# Mutating a nanobody against a baseplate assembly protein

The target was a baseplate assembly protein from Pseudomonadota.

Target sequence: MKLDIDIEHRRFTLEVPNDVVAGADDFFAKMDEDMAAGWQMSRRYVEHPDRLQRCQIAADRLLTSLHSGNESLTLMMAGYILSRLPDVSRVEIDTNGEMFNTRFVLASGQILAESDGDND

Starting nanobody, numbered sequentially along the chain: EVQLVESGGGVVQPGGSLRLSCAASGFSISGYGMYWYRQAAGIERELIARIFTAGAALYVDSVKGRFTISRDNSENTMYLQMNSLRAEDTGLYYCAAMRPTTYPGGGMDYWGQGTLVTVSS

Backbone model:
Amino acid sequence: MKLDIDIEHRRFTLEVPNDVVAGADDFFAKMDEDMAAGWQMSRRYVEHPDRLQRCQIAADRLLTSLHSGNESLTLMMAGYILSRLPDVSRVEIDTNGEMFNTRFVLASGQILAESDGDND
Amino acid sequence: EVQLVESGGGVVQPGGSLRLSCAASGFSISGYGMYWYRQAAGIERELIARIFTAGAALYVDSVKGRFTISRDNSENTMYLQMNSLRAEDTGLYYCAAMRPTTYPGGGMDYWGQGTLVTVSS
Repeated sequence: MKLDIDIEHRRFTLEVPNDVVAGADDFFAKMDEDMAAGWQMSRRYVEHPDRLQRCQIAADRLLTSLHSGNESLTLMMAGYILSRLPDVSRVEIDTNGEMFNTRFVLASGQILAESDGDND
Repeated sequence: EVQLVESGGGVVQPGGSLRLSCAASGFSISGYGMYWYRQAAGIERELIARIFTAGAALYVDSVKGRFTISRDNSENTMYLQMNSLRAEDTGLYYCAAMRPTTYPGGGMDYWGQGTLVTVSS
């Protein structure tokens, strides 16, 4: 599996062997459950994050784990994004404290981005 | 004594290939994330590739598809296969090692001394 990661001025490609995330379905389901109870997304508390927002949360944790060198967390967050967005090719991770600005680019070229979360 | 020793650098024409090795002694690489950095003259060292303890790999865009990082824990050695070399790949190539952590780290635990790669016609 591959996921391209854009962070500020730099692009990275993360290559994950399929066996590394094999059997992670229970972990991903637990992530869904934990986030469904509500999550502080940057400056805004979101009571019921949708699929895109859950992937934005995972991308923010991916960013933190890359900086800390936490390999397990890096691979699990990338695996979560790939599992919930199976056609994703690239994530553009926000580093300005606004994880709602994180965007996902599909292999088709379609961009998934927060469209109305700021109306609240 | 802990050491990382790079080898395999040299002079090559554009479009050529080189394979770099990073041999570790004094510790086992199996517990470490391993990294390749590159430094061109007058520029800060930049990360170009990383290989995780689990064998996952991360590449910067400028080397993606041309360079392949790998590790052989039984030989205690990391490799960088460099194909389709370009003039901008010229520089001093360093390997580095860092033990994975659950909190923000302060940097690499170990650095090599570097091996020079020159791409010129």

Every structure and outcome here was predicted by computer, and none was measured in an experiment.

## The CDR2 strand and the rim of the site

Trial 1 changed Y to N at position 59, and predicted binding got far worse. In the starting design, this CDR2 residue made a backbone-to-backbone hydrogen bond with target T13 and packed against target E15. With N59, the nanobody could not be placed reliably on the target. Asparagine offers the same backbone groups, so the loss probably came from removing the large aromatic side chain.

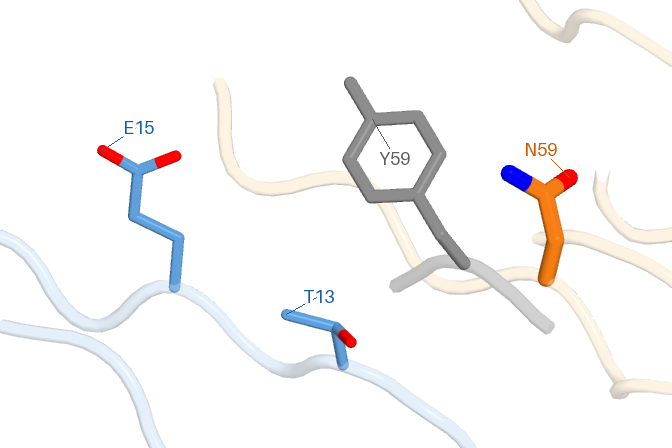
Y to N at position 59 is shown near target T13 and E15, with the old side chain gray, the new one orange and target residues blue. Dashes in these pictures mark polar contacts in a single prediction; the description keeps to bonds found in a majority of the models.

Carrying Y to R at position 103, the binder in trial 2 was predicted to attach more firmly, and it became the incumbent, the design that later mutations had to beat. Both the old and the new CDR3 residue only grazed target S68, so the contacts did not explain the gain.

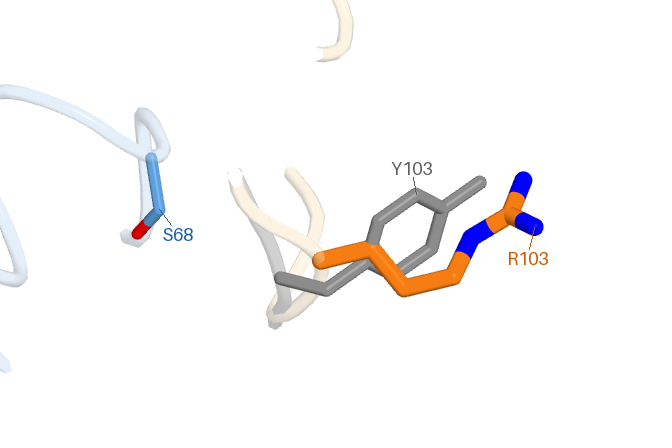
Y to R at position 103 is shown near target S68.

In trial 3, the computed consequence of G to S at position 33 was roughly preserved binding. This CDR1 residue brushed target E71 before and after, which suggested room for a small side chain but little use for its hydroxyl. The incumbent kept G33.

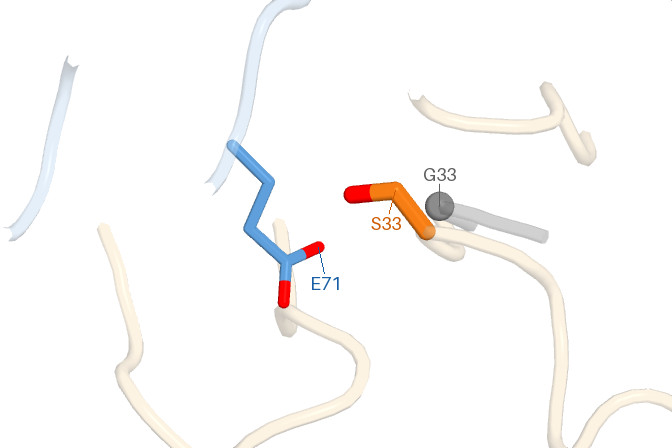
G to S at position 33 is shown near target E71.

## The hydrophobic patch and its neighbors

When it came to F to Y at position 52 in trial 4, modelled binding got much worse. F52, in CDR2, had nestled among target L14, E71, T74 and L75, whereas the mutant had no dependable binding arrangement. Tyrosine adds only a hydroxyl, so this largely nonpolar site probably lacked either the space or a hydrogen-bonding partner for it.

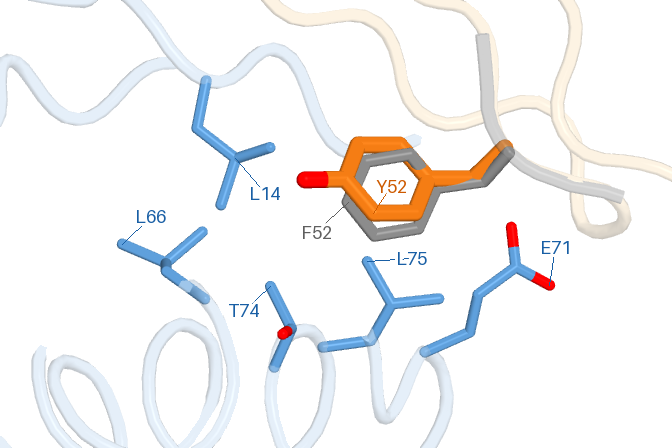
F to Y at position 52 is shown among target L14, L66, E71, T74 and L75.

With T to N at position 101 and P to N at position 104, both in CDR3, the binder in trial 5 was expected to attach about as firmly as the incumbent. T101 had skimmed target S68, G69 and N70, and N101 packed against N70. P104 had lightly touched target S68, while N104 made no lasting contact. The effects may have been small or may have cancelled, and neither mutation was kept.

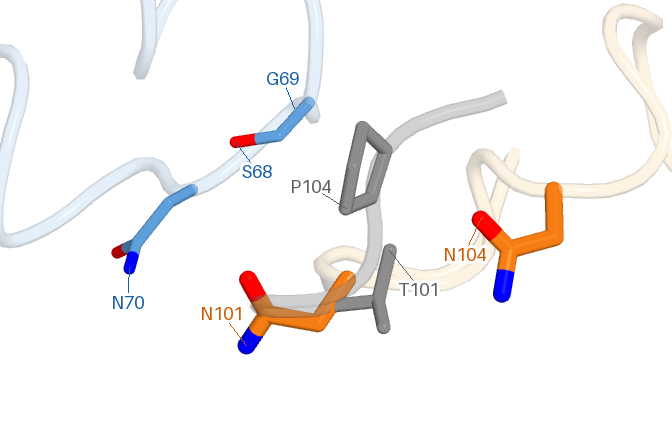
T to N at position 101 and P to N at position 104 are shown near target S68, G69 and N70.

Trial 6 combined G to A at position 33 with Y to F at position 59, and the predicted consequence was greatly weakened binding. G33 had lain at the edge of target E71, and Y59 against target T13 and E15, but the mutant gave no trustworthy complex to compare. The added methyl, the missing hydroxyl or both could have been responsible.

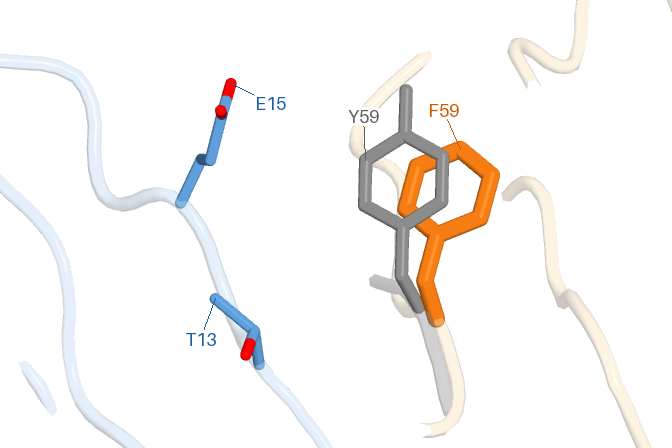
Y to F at position 59 is shown near target T13 and E15.

Trial 7 changed L to W at position 58 and P to K at position 100, and computed binding got far worse. L58 had rested on target F12 and L14, and P100 on target E71. The mutant's placement was uncertain. Tryptophan may have overfilled a space suited to leucine, or losing proline may have loosened CDR3.

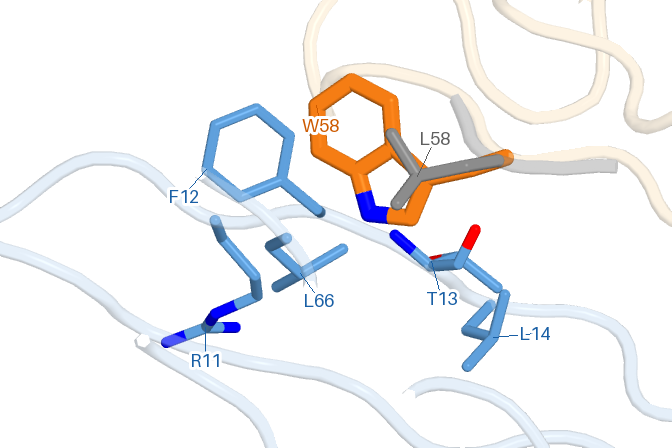
L to W at position 58 is overlaid on the earlier design's pose, near target F12, L14 and L66.

Carrying F to L at position 52, the binder in trial 8 was predicted to attach much less firmly. No convincing arrangement replaced the one in which F52 met target L14, E71, T74 and L75. Leucine is also hydrophobic, so the site appeared to need the size and flat shape of the phenyl ring as well.

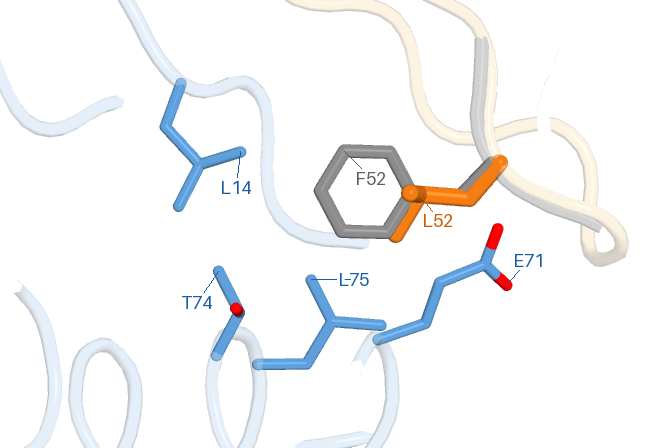
F to L at position 52 is shown among target L14, E71, T74 and L75.

In trial 9, the modelled consequence of Y to H at position 32 and Y to S at position 59 was weakened binding. Position 32, in CDR1, stayed in faint contact with target E71. S59 kept the backbone bond to target T13 but no longer packed on E15, and binder K64 lost its hydrogen bond and packing with T13. A new backbone bond from binder T101 to target G69 evidently did not compensate. Y59 may have helped to position K64, although the paired mutations left this uncertain.

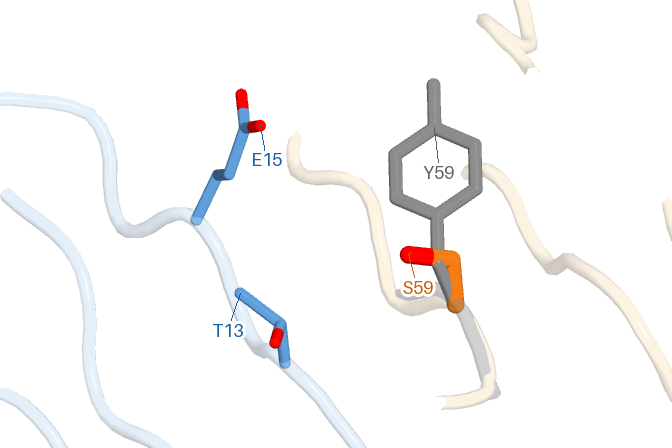
Y to S at position 59 is shown near target T13 and E15.

## CDR2 and the base of CDR3

When it came to A to S at position 57 and M to R at position 98 in trial 10, predicted binding got better. Position 57, in CDR2, kept its backbone bond to target E15. In CDR3, M98 had only grazed target S68 and G69, whereas R98 hydrogen-bonded to the backbone of S68. Arginine's long side chain is well suited to reaching backbone carbonyls, making this a plausible source of the gain, though neither mutation was tested alone. Both joined R103 in the new incumbent.

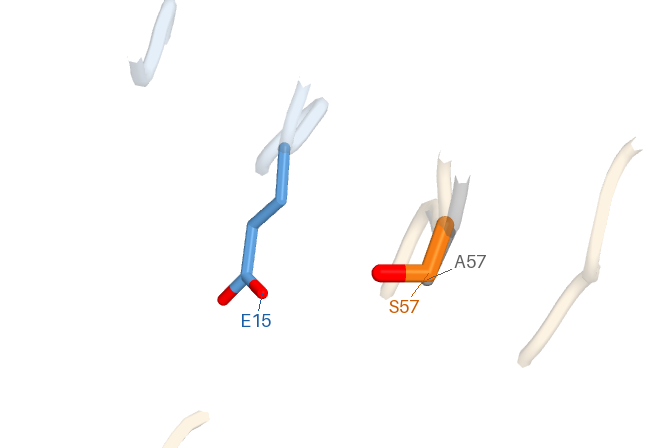
A to S at position 57 is shown near target E15.

With A to S at position 56 and R to D at position 98, the binder in trial 11 was expected to attach far less firmly. A56 had packed against target L75 and R98 had bonded to the target backbone at S68, but the mutant could not be positioned with confidence. Serine would bring a hydroxyl toward a nonpolar surface, and charged aspartate cannot donate a hydrogen bond to a carbonyl, so either could have hurt.

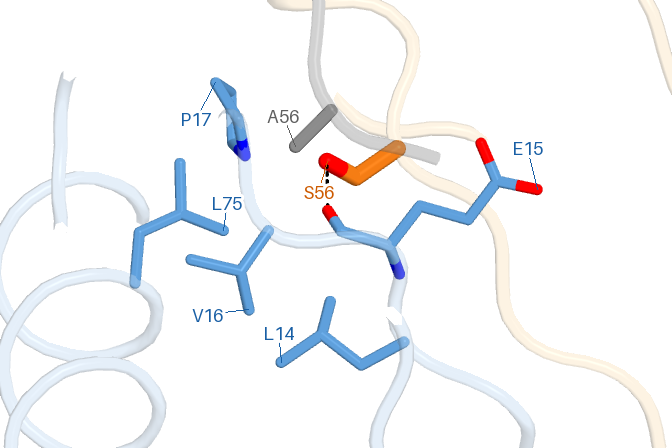
A to S at position 56 is shown near target L14, E15, P17 and L75.

Trial 12 paired F to K at position 52 with Y to H at position 59, and the computed consequence was severely weakened binding. The mutations replaced both the ring among target L14, E71, T74 and L75 and the ring beside target E15, and no reliable complex emerged. Burying a charge among leucines would probably be costly, but its effect could not be separated from that of H59.

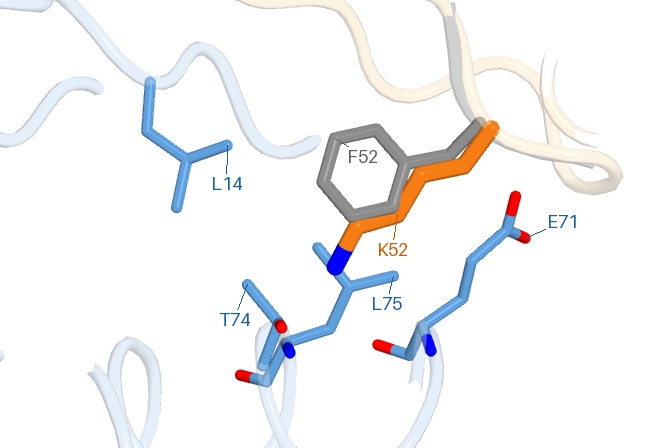
F to K at position 52 is overlaid on the earlier design's pose, among target L14, E71, T74 and L75.

Trial 13 changed A to G at position 56 and Y to E at position 59, and modelled binding got far worse. G56 gave up the packing on target L75 and only skimmed E15 and P17. E59 retained the backbone bond to target T13 but lost the packing on E15, whose negative charge may also have repelled it. Elsewhere, binder R50 gained a salt bridge with target E71 and binder T101 packed on target G69, showing that new contacts can accompany a poorer prediction.

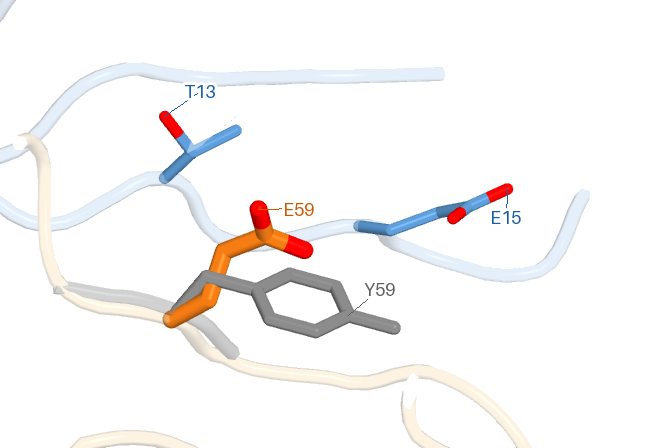
Y to E at position 59 is shown near target T13 and E15.

Carrying T to Y at position 53 and L to K at position 58, the binder in trial 14 was predicted to attach much less firmly. T53 had held target E71 through hydrogen bonds and packing, and L58 had covered target F12 and L14. The mutant found no well-defined position, perhaps because tyrosine was too bulky or because lysine suited the hydrophobic surface poorly. The trial 10 design remained the incumbent.

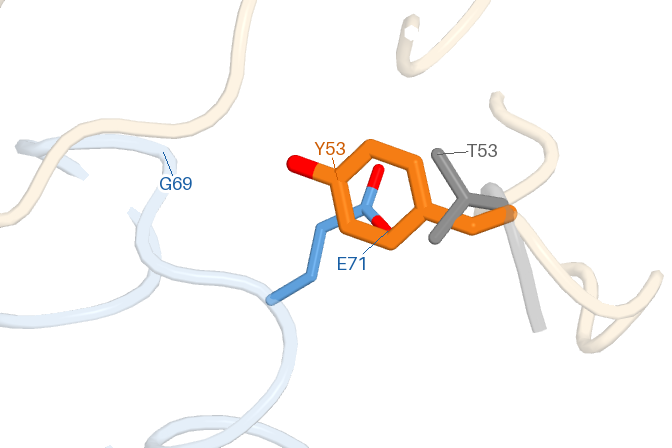
T to Y at position 53 is overlaid on the earlier design's pose, near target G69 and E71.

## Around target G69, N70 and E71

In trial 15, the predicted consequence of S to K at position 57 and T to S at position 101 was strengthened binding. K57 kept the backbone bond to target E15 and added packing against it, plausibly helped by their opposite charges. T101 had by then formed a backbone bond with target N70, and S101 bonded to the backbones of both G69 and N70. Dropping threonine's methyl may have let the loops fit more closely. The individual contributions were unknown, and both mutations passed into the new incumbent.

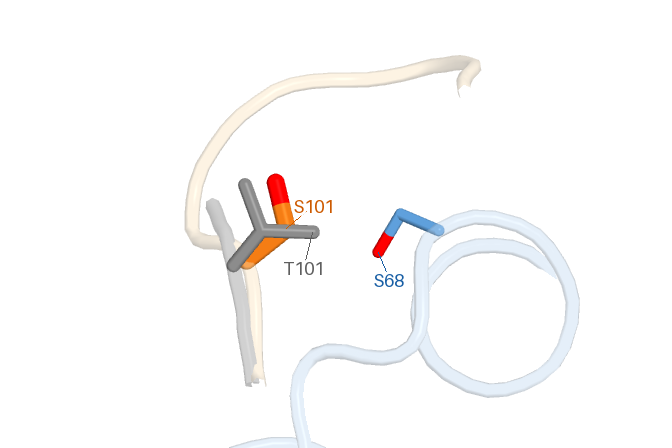
T to S at position 101 is shown near target S68.

When it came to G to K at position 33 and R to S at position 98 in trial 16, computed binding got far worse. K33 reached the backbone of target G69 and packed on E71, which glycine had hardly touched. However, R98 had bonded to the backbone of target H67 in this incumbent, and S98 made no persistent contact. Binder K64 also lost its hydrogen bond to target T13, P100 its packing on target E71, and S101 its bond to target G69. Lysine may have crowded CDR3, or serine may have left it unanchored.

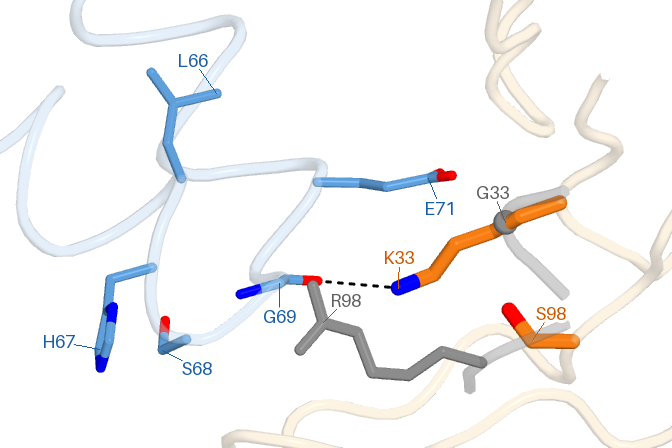
R to S at position 98 and G to K at position 33 are shown near target H67, S68, G69 and E71.

With T to W at position 53, the binder in trial 17 was expected to attach far less firmly. W53 preserved the hydrogen bonds and packing with target E71, but binder P100 lost its packing on that residue and binder S101 lost its backbone bond to target G69. The large ring seemed to disturb CDR3 while keeping its own contacts.

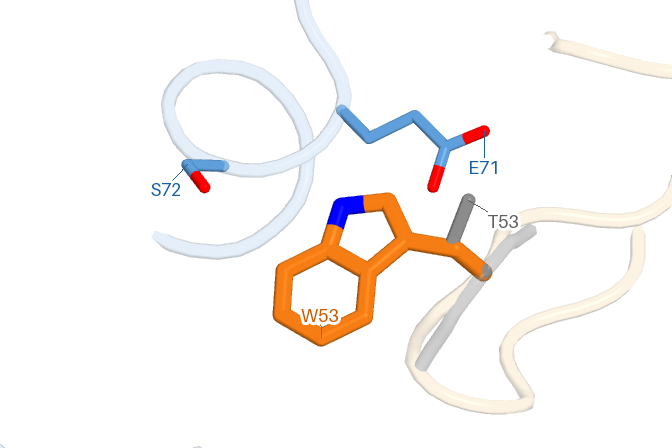
T to W at position 53 is shown near target E71 and S72.

In trial 18, the modelled consequence of T to H at position 53 was weakened binding. H53 merely brushed target E71, without threonine's hydrogen bonds, and neighboring F52 lost its packing on target L14, T74 and L75 while gaining contact with G69. Binder L47 and R50 made new hydrogen bonds to target R10 and L66, respectively. This pattern suggested that the binder had shifted away from the hydrophobic patch, and the incumbent stayed unchanged.

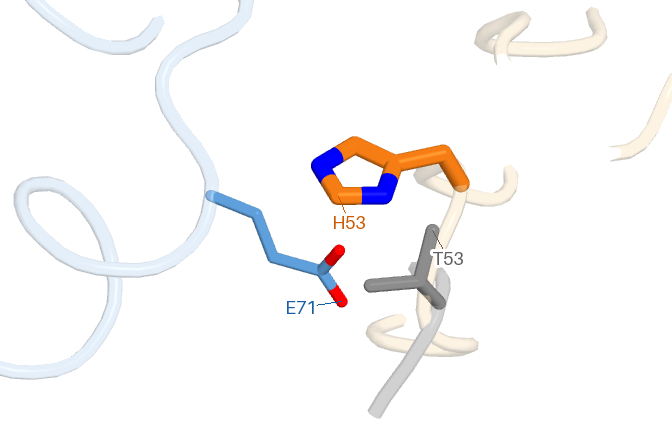
T to H at position 53 is shown near target E71.

## The whole interface

The best design was the one from trial 15, which had a confidently modelled interface and was predicted to bind far better than the start. It carried A to K at position 57 (by way of S), M to R at position 98, T to S at position 101 and Y to R at position 103.

Final sequence: EVQLVESGGGVVQPGGSLRLSCAASGFSISGYGMYWYRQAAGIERELIARIFTAGAKLYVDSVKGRFTISRDNSENTMYLQMNSLRAEDTGLYYCAARRPSTRPGGGMDYWGQGTLVTVSS

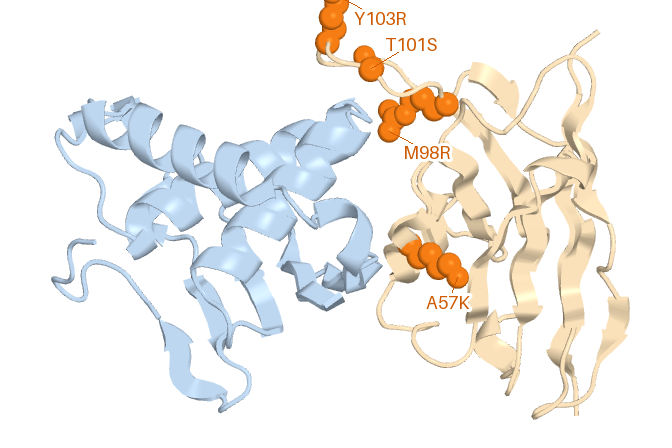
The final complex is shown with the target pale blue, the binder pale orange and the side chains that differ from the start as orange spheres.

The predictions favored a binder that paired its backbone with the target's strand, with binder positions 57, 59 and 61 meeting target E15, T13 and R11. Along that stretch they favored K57 and Y59 against target E15, and retained hydrophobic L58 and V60 over target F12 and positively charged K64 beside target D4. On the adjoining patch, they favored the plain phenyl ring of F52, small nonpolar A56 against target L75, and compact, hydrogen-bonding T53 at target E71.

In CDR3, the favored design reached for the target's backbone, with a long hydrogen-bond donor at position 98 and a small residue at 101, although each arrived alongside another mutation. Arginine was also favored at 103, for no evident structural reason.

The predictions argued most directly against replacing F52, even with similar residues, putting asparagine at 59, or placing a ring at 53. Paired mutations also cast doubt on other replacements for Y59, on changing A56 or L58, and on short side chains at 98. Overall, they favored keeping the CDR2 packing intact while adding polar contacts around it.